A patch made of loops asks a binder to solve two chemical problems at once. Exposed backbone and polar side chains need hydrogen-bond partners to replace the water they give up, while the prolines, isoleucines and tyrosines between them need something nonpolar to lie against. That is the surface a nanobody faces here, on a BNR repeat-like domain protein from Rickettsia argasii.

The target sequence, which may be one domain of the protein: MSSNPQIFQKGYRGFIQPTLVTGDSQNKIIMLVRPRKTDPLIPTYIHRSMSLDKGIHWNNLEPINLLNPDSAIDAINLSSNTLLLAYNRVINHLKSRNILSLAISYDEGLNYYPIIIKNSIYPEGDIEYSNILSEEYSYPAIIMNPDNNEIHVIYTFNRINLKHKVFQLLPK

The starting nanobody: QVQLQESGGGLVQAGGSLRLSCAASGNIVGKTYNGWYRQAPGKEREFVAAIFAGGGTDYADSVKGRFTISRDNAKNTVYLQMNSLKPEDTAVYYCASGGGRYWGQGTQVTVSS

Nothing here is measured: the structures are predicted, and each effect comes from a computed rating of the interface.

At the start, the nanobody's CDR1 loop rests T32 against target E62, while Y33 hydrogen-bonds to that glutamate through its backbone and lies against target P63. In CDR2, F52 nestles among target Y45, P63, I64 and N65, and D58 hydrogen-bonds to target Y45 and H93. Framework residues Y37 and F47 cover target I42 and P43, and R101 in CDR3 forms a salt bridge with target E62. Every swap is made in the nanobody, and each design is built on and compared with the baseline, the best design so far.

The first design, F52→L/G54→D/D58→L, is predicted to weaken binding greatly. It removes the aromatic ring from CDR2, takes away the carboxylate that reaches target Y45 and H93, and adds a charge where the glycine backbone bonds to target N111. No reliable binding pose emerges, and the three swaps cannot be judged separately.

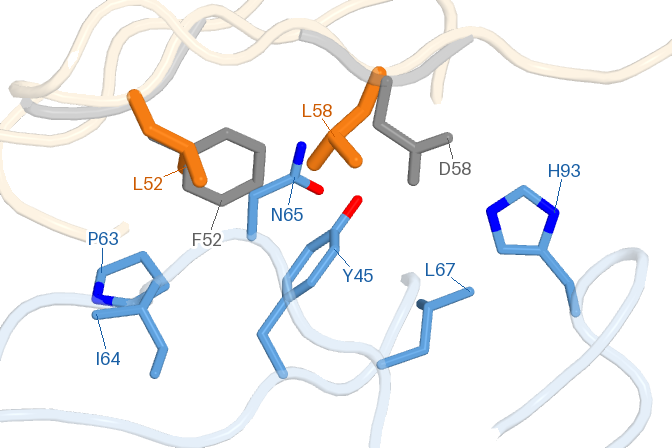
F52→L and D58→L laid onto the baseline pose, with old side chains in gray, new ones in orange, and target residues including Y45, P63, N65 and H93 in blue. Only one of the repeated predictions is pictured each time, with dashes for its possible hydrogen bonds; the description keeps to bonds found in a majority of the models.

With Y33→P/G56→A/G100→F, the modelled interface deteriorates sharply. In the baseline, G56 only grazes target N65 and N111, and G100 in CDR3 has no lasting partner. Proline removes both the ring and the backbone NH at position 33, which makes it a plausible cause, but the variant cannot be placed confidently enough to check.

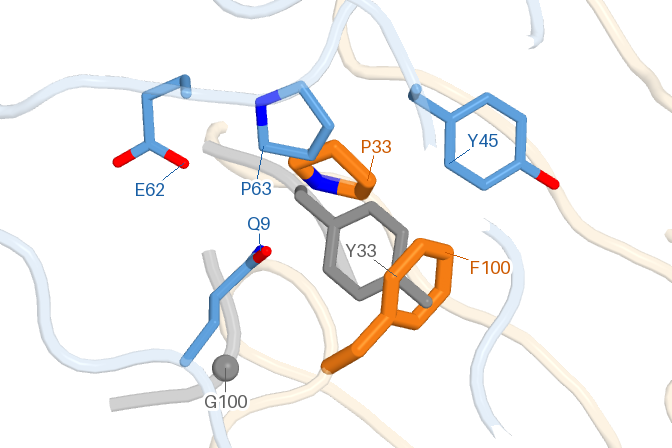
Y33→P and G100→F, shown with target Q9, Y45, E62 and P63.

F52→H alone makes predicted binding far weaker. Histidine keeps a flat ring, but a smaller and more polar one, and the nanobody no longer has a well-defined position on the target. The surface around target Y45, P63 and I64 seems to need a hydrophobic partner as well as a flat one.

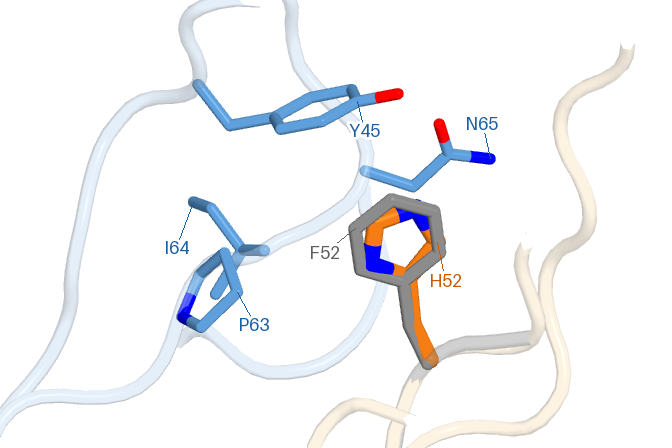
F52→H overlaid on the baseline pose beside target Y45, P63, I64 and N65.

The combination Y33→H/F52→N/G54→D is computed to be strongly unfavorable. Both aromatic residues that touch target P63 become smaller and more polar, and an aspartate again replaces the glycine next to target N111. Lost nonpolar packing is a reasonable guess, though there is no trustworthy pose to inspect.

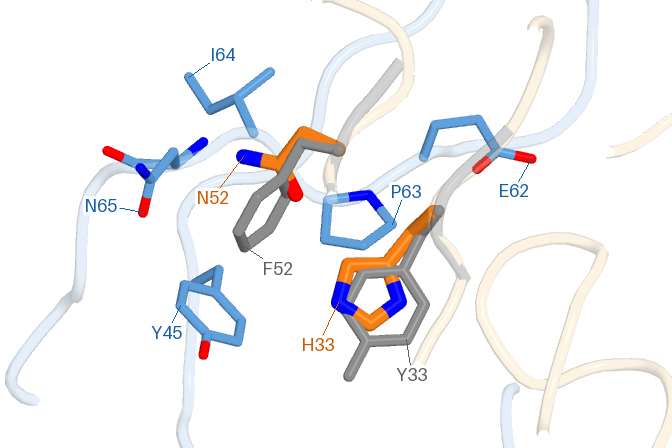
F52→N and Y33→H set on the baseline pose, with target Y45, E62, P63, I64 and N65.

A design carrying only F52→T is predicted to bind much more weakly, and its placement is uncertain. Threonine is short and branches close to the backbone, so it probably cannot span the surface from target Y45 to N65 as phenylalanine does.

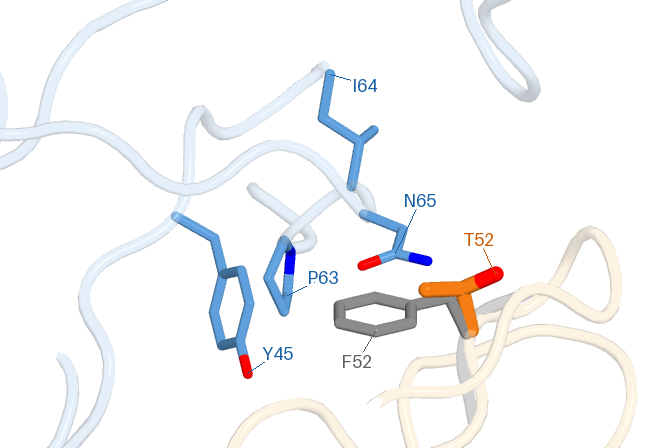
F52→T in the frame of the baseline pose, facing target Y45, P63, I64 and N65.

Y33→D is predicted to weaken binding severely. Aspartate could in principle keep the backbone bond to target E62, but it gives up the ring against target P63 and brings a negative charge near the glutamate. Either change might explain why no convincing complex appears.

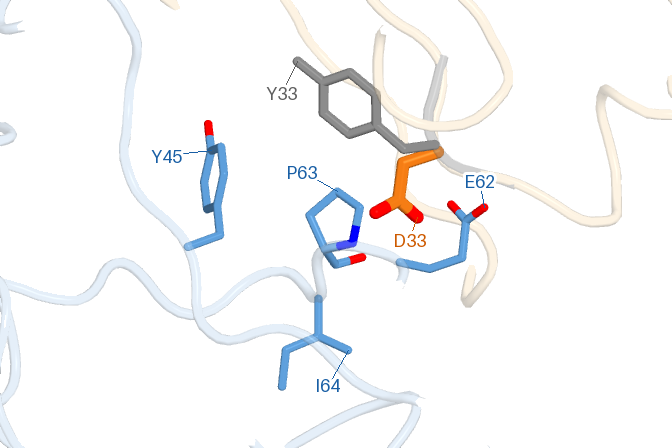
Y33→D superimposed on the baseline pose near target Y45, E62, P63 and I64.

After G56→Y in CDR2, the modelled interface deteriorates markedly. Where glycine hardly meets the target, tyrosine lies against target N65, N111 and Y113 and hydrogen-bonds to the last of these. However, neighboring T57 loses its backbone bond to target N65, and binder T32 trades packing against target E62 for a hydrogen bond. The bulky ring may win its own contacts by unseating the loop around it.

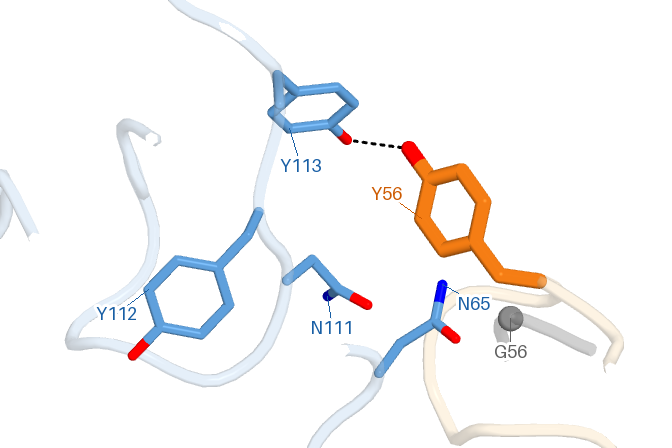
G56→Y with target N65, N111, Y112 and Y113.

T32→R/G56→S/G100→I is predicted to strengthen binding, and it becomes the baseline. R32 forms a salt bridge with target E62, the small hydroxyl side chain of S56 touches and hydrogen-bonds to target N65, and I100 reaches target K10, Y12 and I42. Binder F47 also gains a backbone-to-backbone bond with target L41. In exchange, D58 loses its bond to target H93, and R101 its salt bridge with target E62. Each new side chain suits its partner chemically, so the credit belongs to the group.

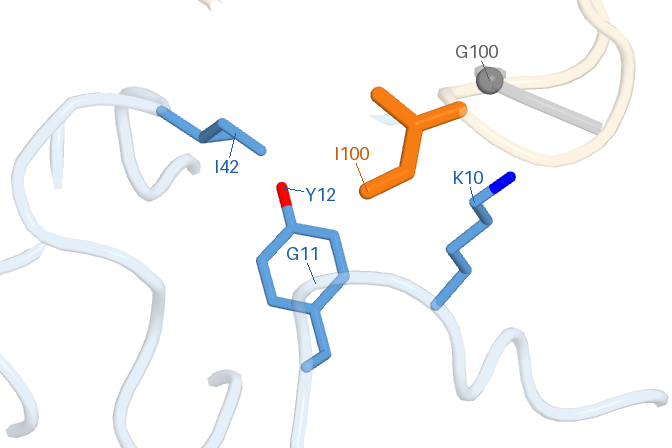
G100→I beside target K10, G11, Y12 and I42.

Predicted binding is far weaker with S56→N/D58→H/G98→S. The swaps alter the side chains that hydrogen-bond to target N65 and Y45, and add a side chain to a CDR3 glycine that brushes target E62. All three add bulk, so crowding is possible, but the resulting pose is too uncertain to show it.

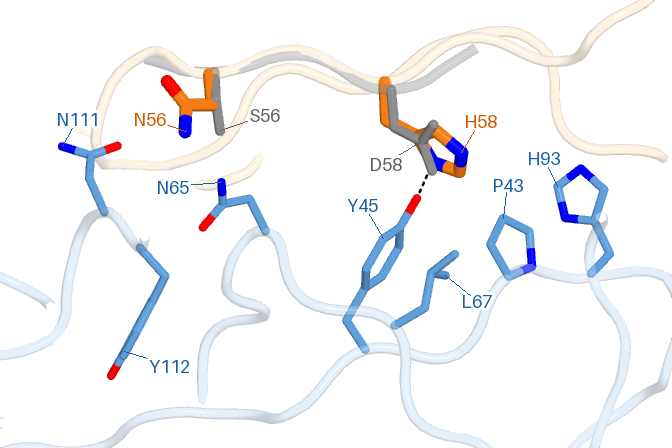
D58→H and S56→N among target residues including Y45, N65, H93 and N111.

G54→F/I100→L/R101→Y is computed to be highly unfavorable. F54 rests against target L110 but lacks glycine's backbone bond to target N111. L100 only skims target Y12 and I42, and Y101 leans on target Q9 where arginine hydrogen-bonds to target Q6. Some contacts appear elsewhere, including with target H93, but F47 loses its backbone bond to target L41 and S56 its packing against target N65. The new contacts apparently do not repay those losses.

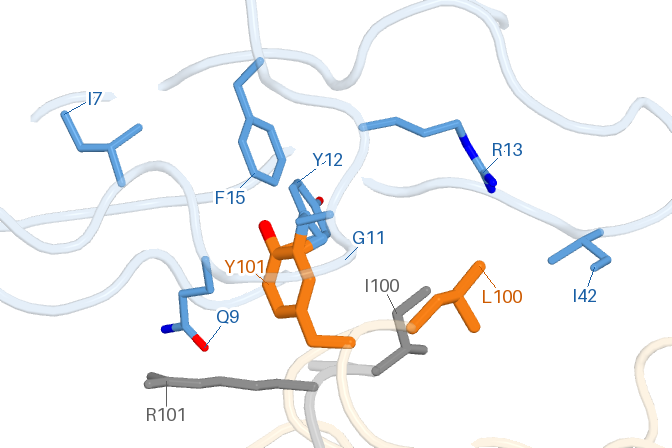
I100→L and R101→Y near target residues including Q9, Y12 and I42.

With I28→N, the modelled interface improves, and the swap is carried forward. Neither residue at this CDR1 position touches the target consistently, so direct contacts do not explain the result. Elsewhere, binder R32 settles against target E62, framework E46 meets target L41, and the G98 backbone bonds to target Q9. Binder R45 also stops sitting close to the like-charged target K10. An indirect adjustment in how the nanobody sits is one possible reading.

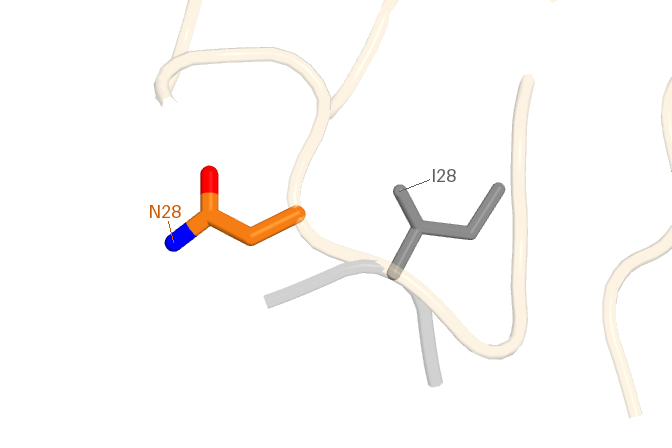
I28→N, with no target residue near enough to draw.

The design with I100→L alone is predicted to bind more tightly and takes over as the baseline. Isoleucine touches target K10, G11, Y12 and I42. Leucine lies along target Q9, K10 and Y12, and its backbone hydrogen-bonds to Q9 and to the backbone of K10, while binder G98 gives up its own bond to Q9. Moving the side-chain branch one carbon outward may let the main chains approach each other. The earlier loss with this same swap therefore probably owes more to G54→F or R101→Y, although that design also lacks N28.

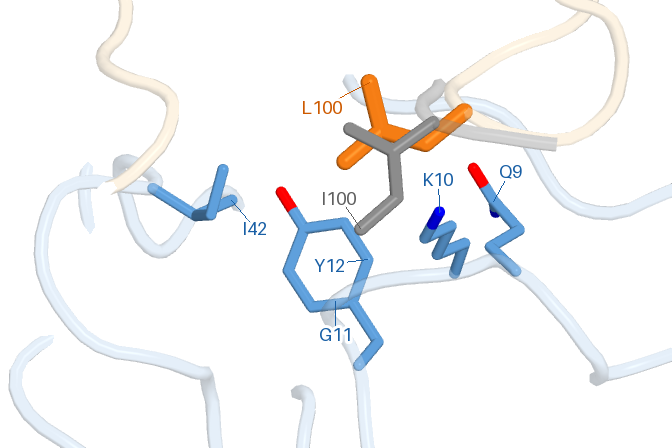
I100→L alongside target Q9, K10, G11, Y12 and I42.

D58→W is predicted to weaken binding drastically. A compact carboxylate that hydrogen-bonds to target Y45 gives way to a large indole, and no dependable pose remains. The lost bond or the added bulk could be responsible. Leucine and histidine at this position fit either reading, though both come with other swaps.

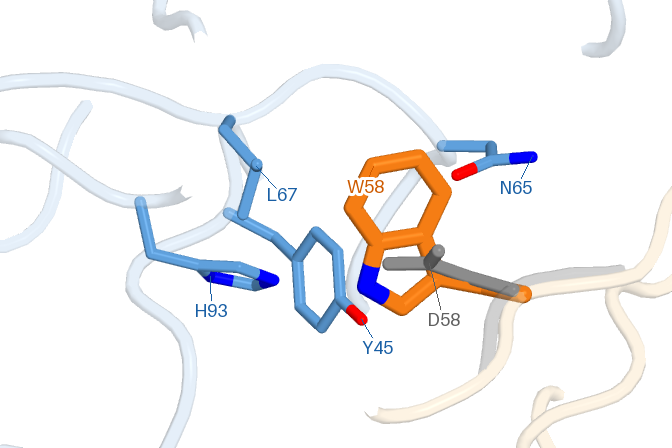
D58→W placed on the baseline pose with target Y45, N65, L67 and H93.

Y33→G leaves predicted binding much weaker. The backbone bond to target E62 survives, but the packing against target P63 disappears, and over in CDR3, L100 loses both its packing and its backbone bond with target K10. Since glycine adds no charge, this result and Y33→D together suggest that the tyrosine side chain itself matters, perhaps also as a support for CDR3.

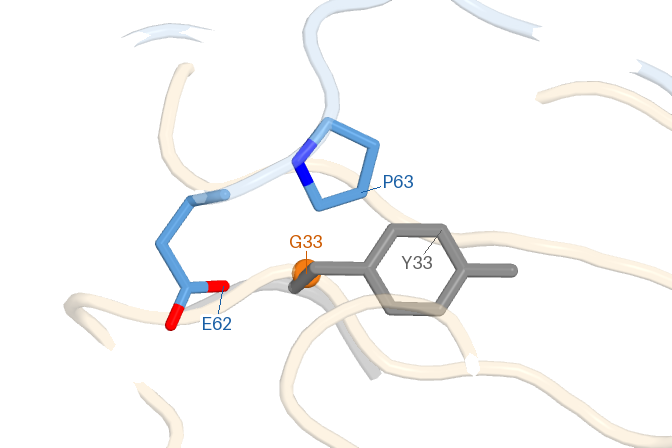
Y33→G next to target E62 and P63.

The modelled interface deteriorates greatly with G99→V. This CDR3 glycine makes only glancing contact with target Q9, E62 and P63, and valine does no more with target Y12, H47 and L61. Next door, L100 loses its backbone bonds to target Q9 and K10 and its packing against K10. Glycine may be allowing a loop shape that valine cannot adopt.

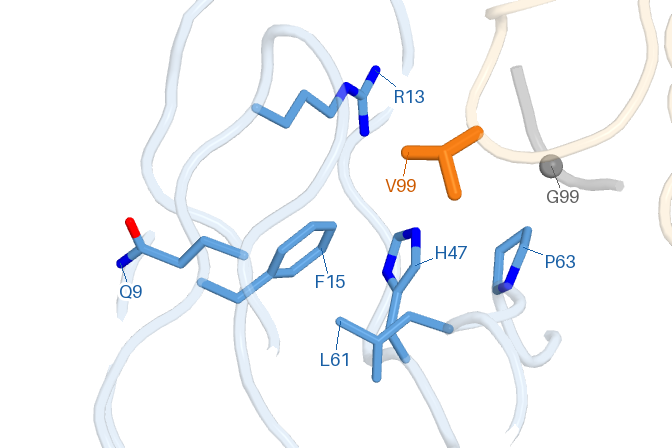
G99→V among target residues including Q9, H47, L61 and P63.

L100→Q leaves predicted binding essentially unchanged, so leucine stays in the baseline. Glutamine gives up leucine's contacts but hydrogen-bonds to the backbone of target K10 and touches target I42. Binder G98 regains its bond to target Q9, and framework E44 meets target L41. A polar side chain can apparently hold this stretch of the target about as well by a different route.

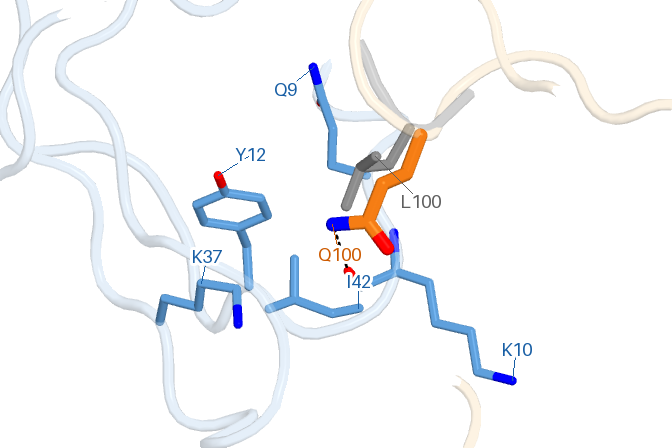
L100→Q with target Q9, K10, Y12, K37 and I42.

G99→R is computed to be very unfavorable. Arginine engages far more of the target than glycine does, lying against F15, H47 and L61 and bonding to the L61 backbone. But the nanobody shifts, and despite some new contacts elsewhere, its framework loses the Y37 packing against target I42, the E46 packing against target L41 and the F47 backbone bond to L41. As with valine, making room for a side chain here seems to cost established contacts.

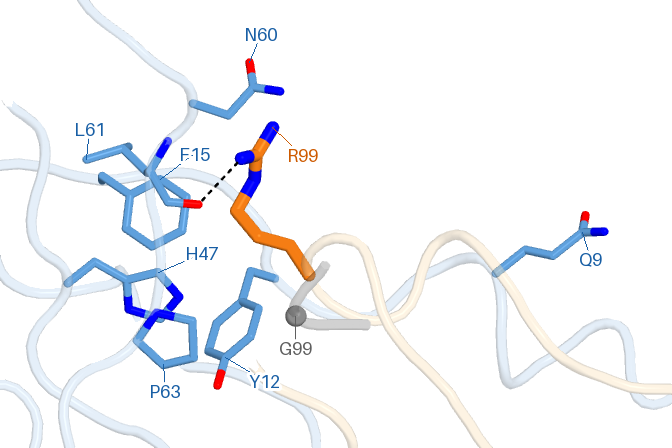
G99→R surrounded by target residues including Y12, F15, H47 and L61.

The best design overall carries I28→N/T32→R/G56→S/G100→L. It is predicted to bind far more tightly than the starting nanobody, and its interface is modelled with confidence.

Its sequence: QVQLQESGGGLVQAGGSLRLSCAASGNNVGKRYNGWYRQAPGKEREFVAAIFAGGSTDYADSVKGRFTISRDNAKNTVYLQMNSLKPEDTAVYYCASGGLRYWGQGTQVTVSS

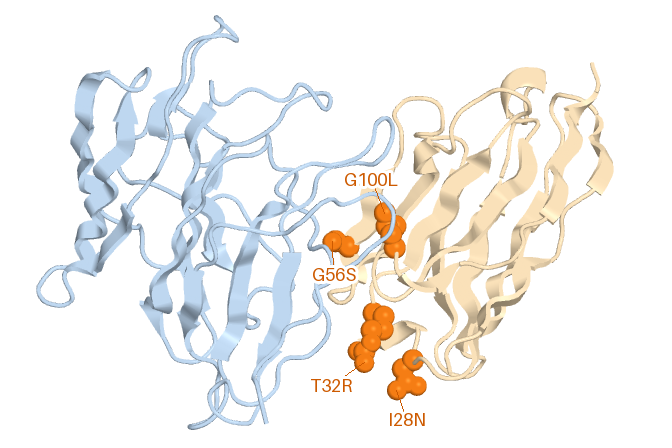
The whole final complex, with the target in pale blue, the nanobody in pale orange, and side chains that differ from the start as orange spheres.

For this target, the predictions favor an aromatic center with compact polar residues around it. Binder F52 covers target Y45 and P63 through N65, and binder Y33 lies against P63. Every replacement tried at either position comes with a large predicted loss. Nearby, the favored set is D58 bonding to target Y45, S56 bonding to target N65 and R32 pairing with target E62, though the serine and arginine are supported only as part of a combined swap. Binder position 100 does best with leucine or glutamine, both unbranched near the main chain and both able to engage the backbone of target K10. Away from the contact surface, asparagine is preferred to isoleucine at binder position 28, for reasons that remain unclear.

The predictions also favor keeping glycine at binder position 99 and, less certainly, at 54, and preserving the framework's hold on target L41 through P43 by Y37, E46 and F47. They argue against large rings at binder positions 56 and 58, and against side chains that gain contacts of their own while breaking nearby backbone hydrogen bonds without replacing them.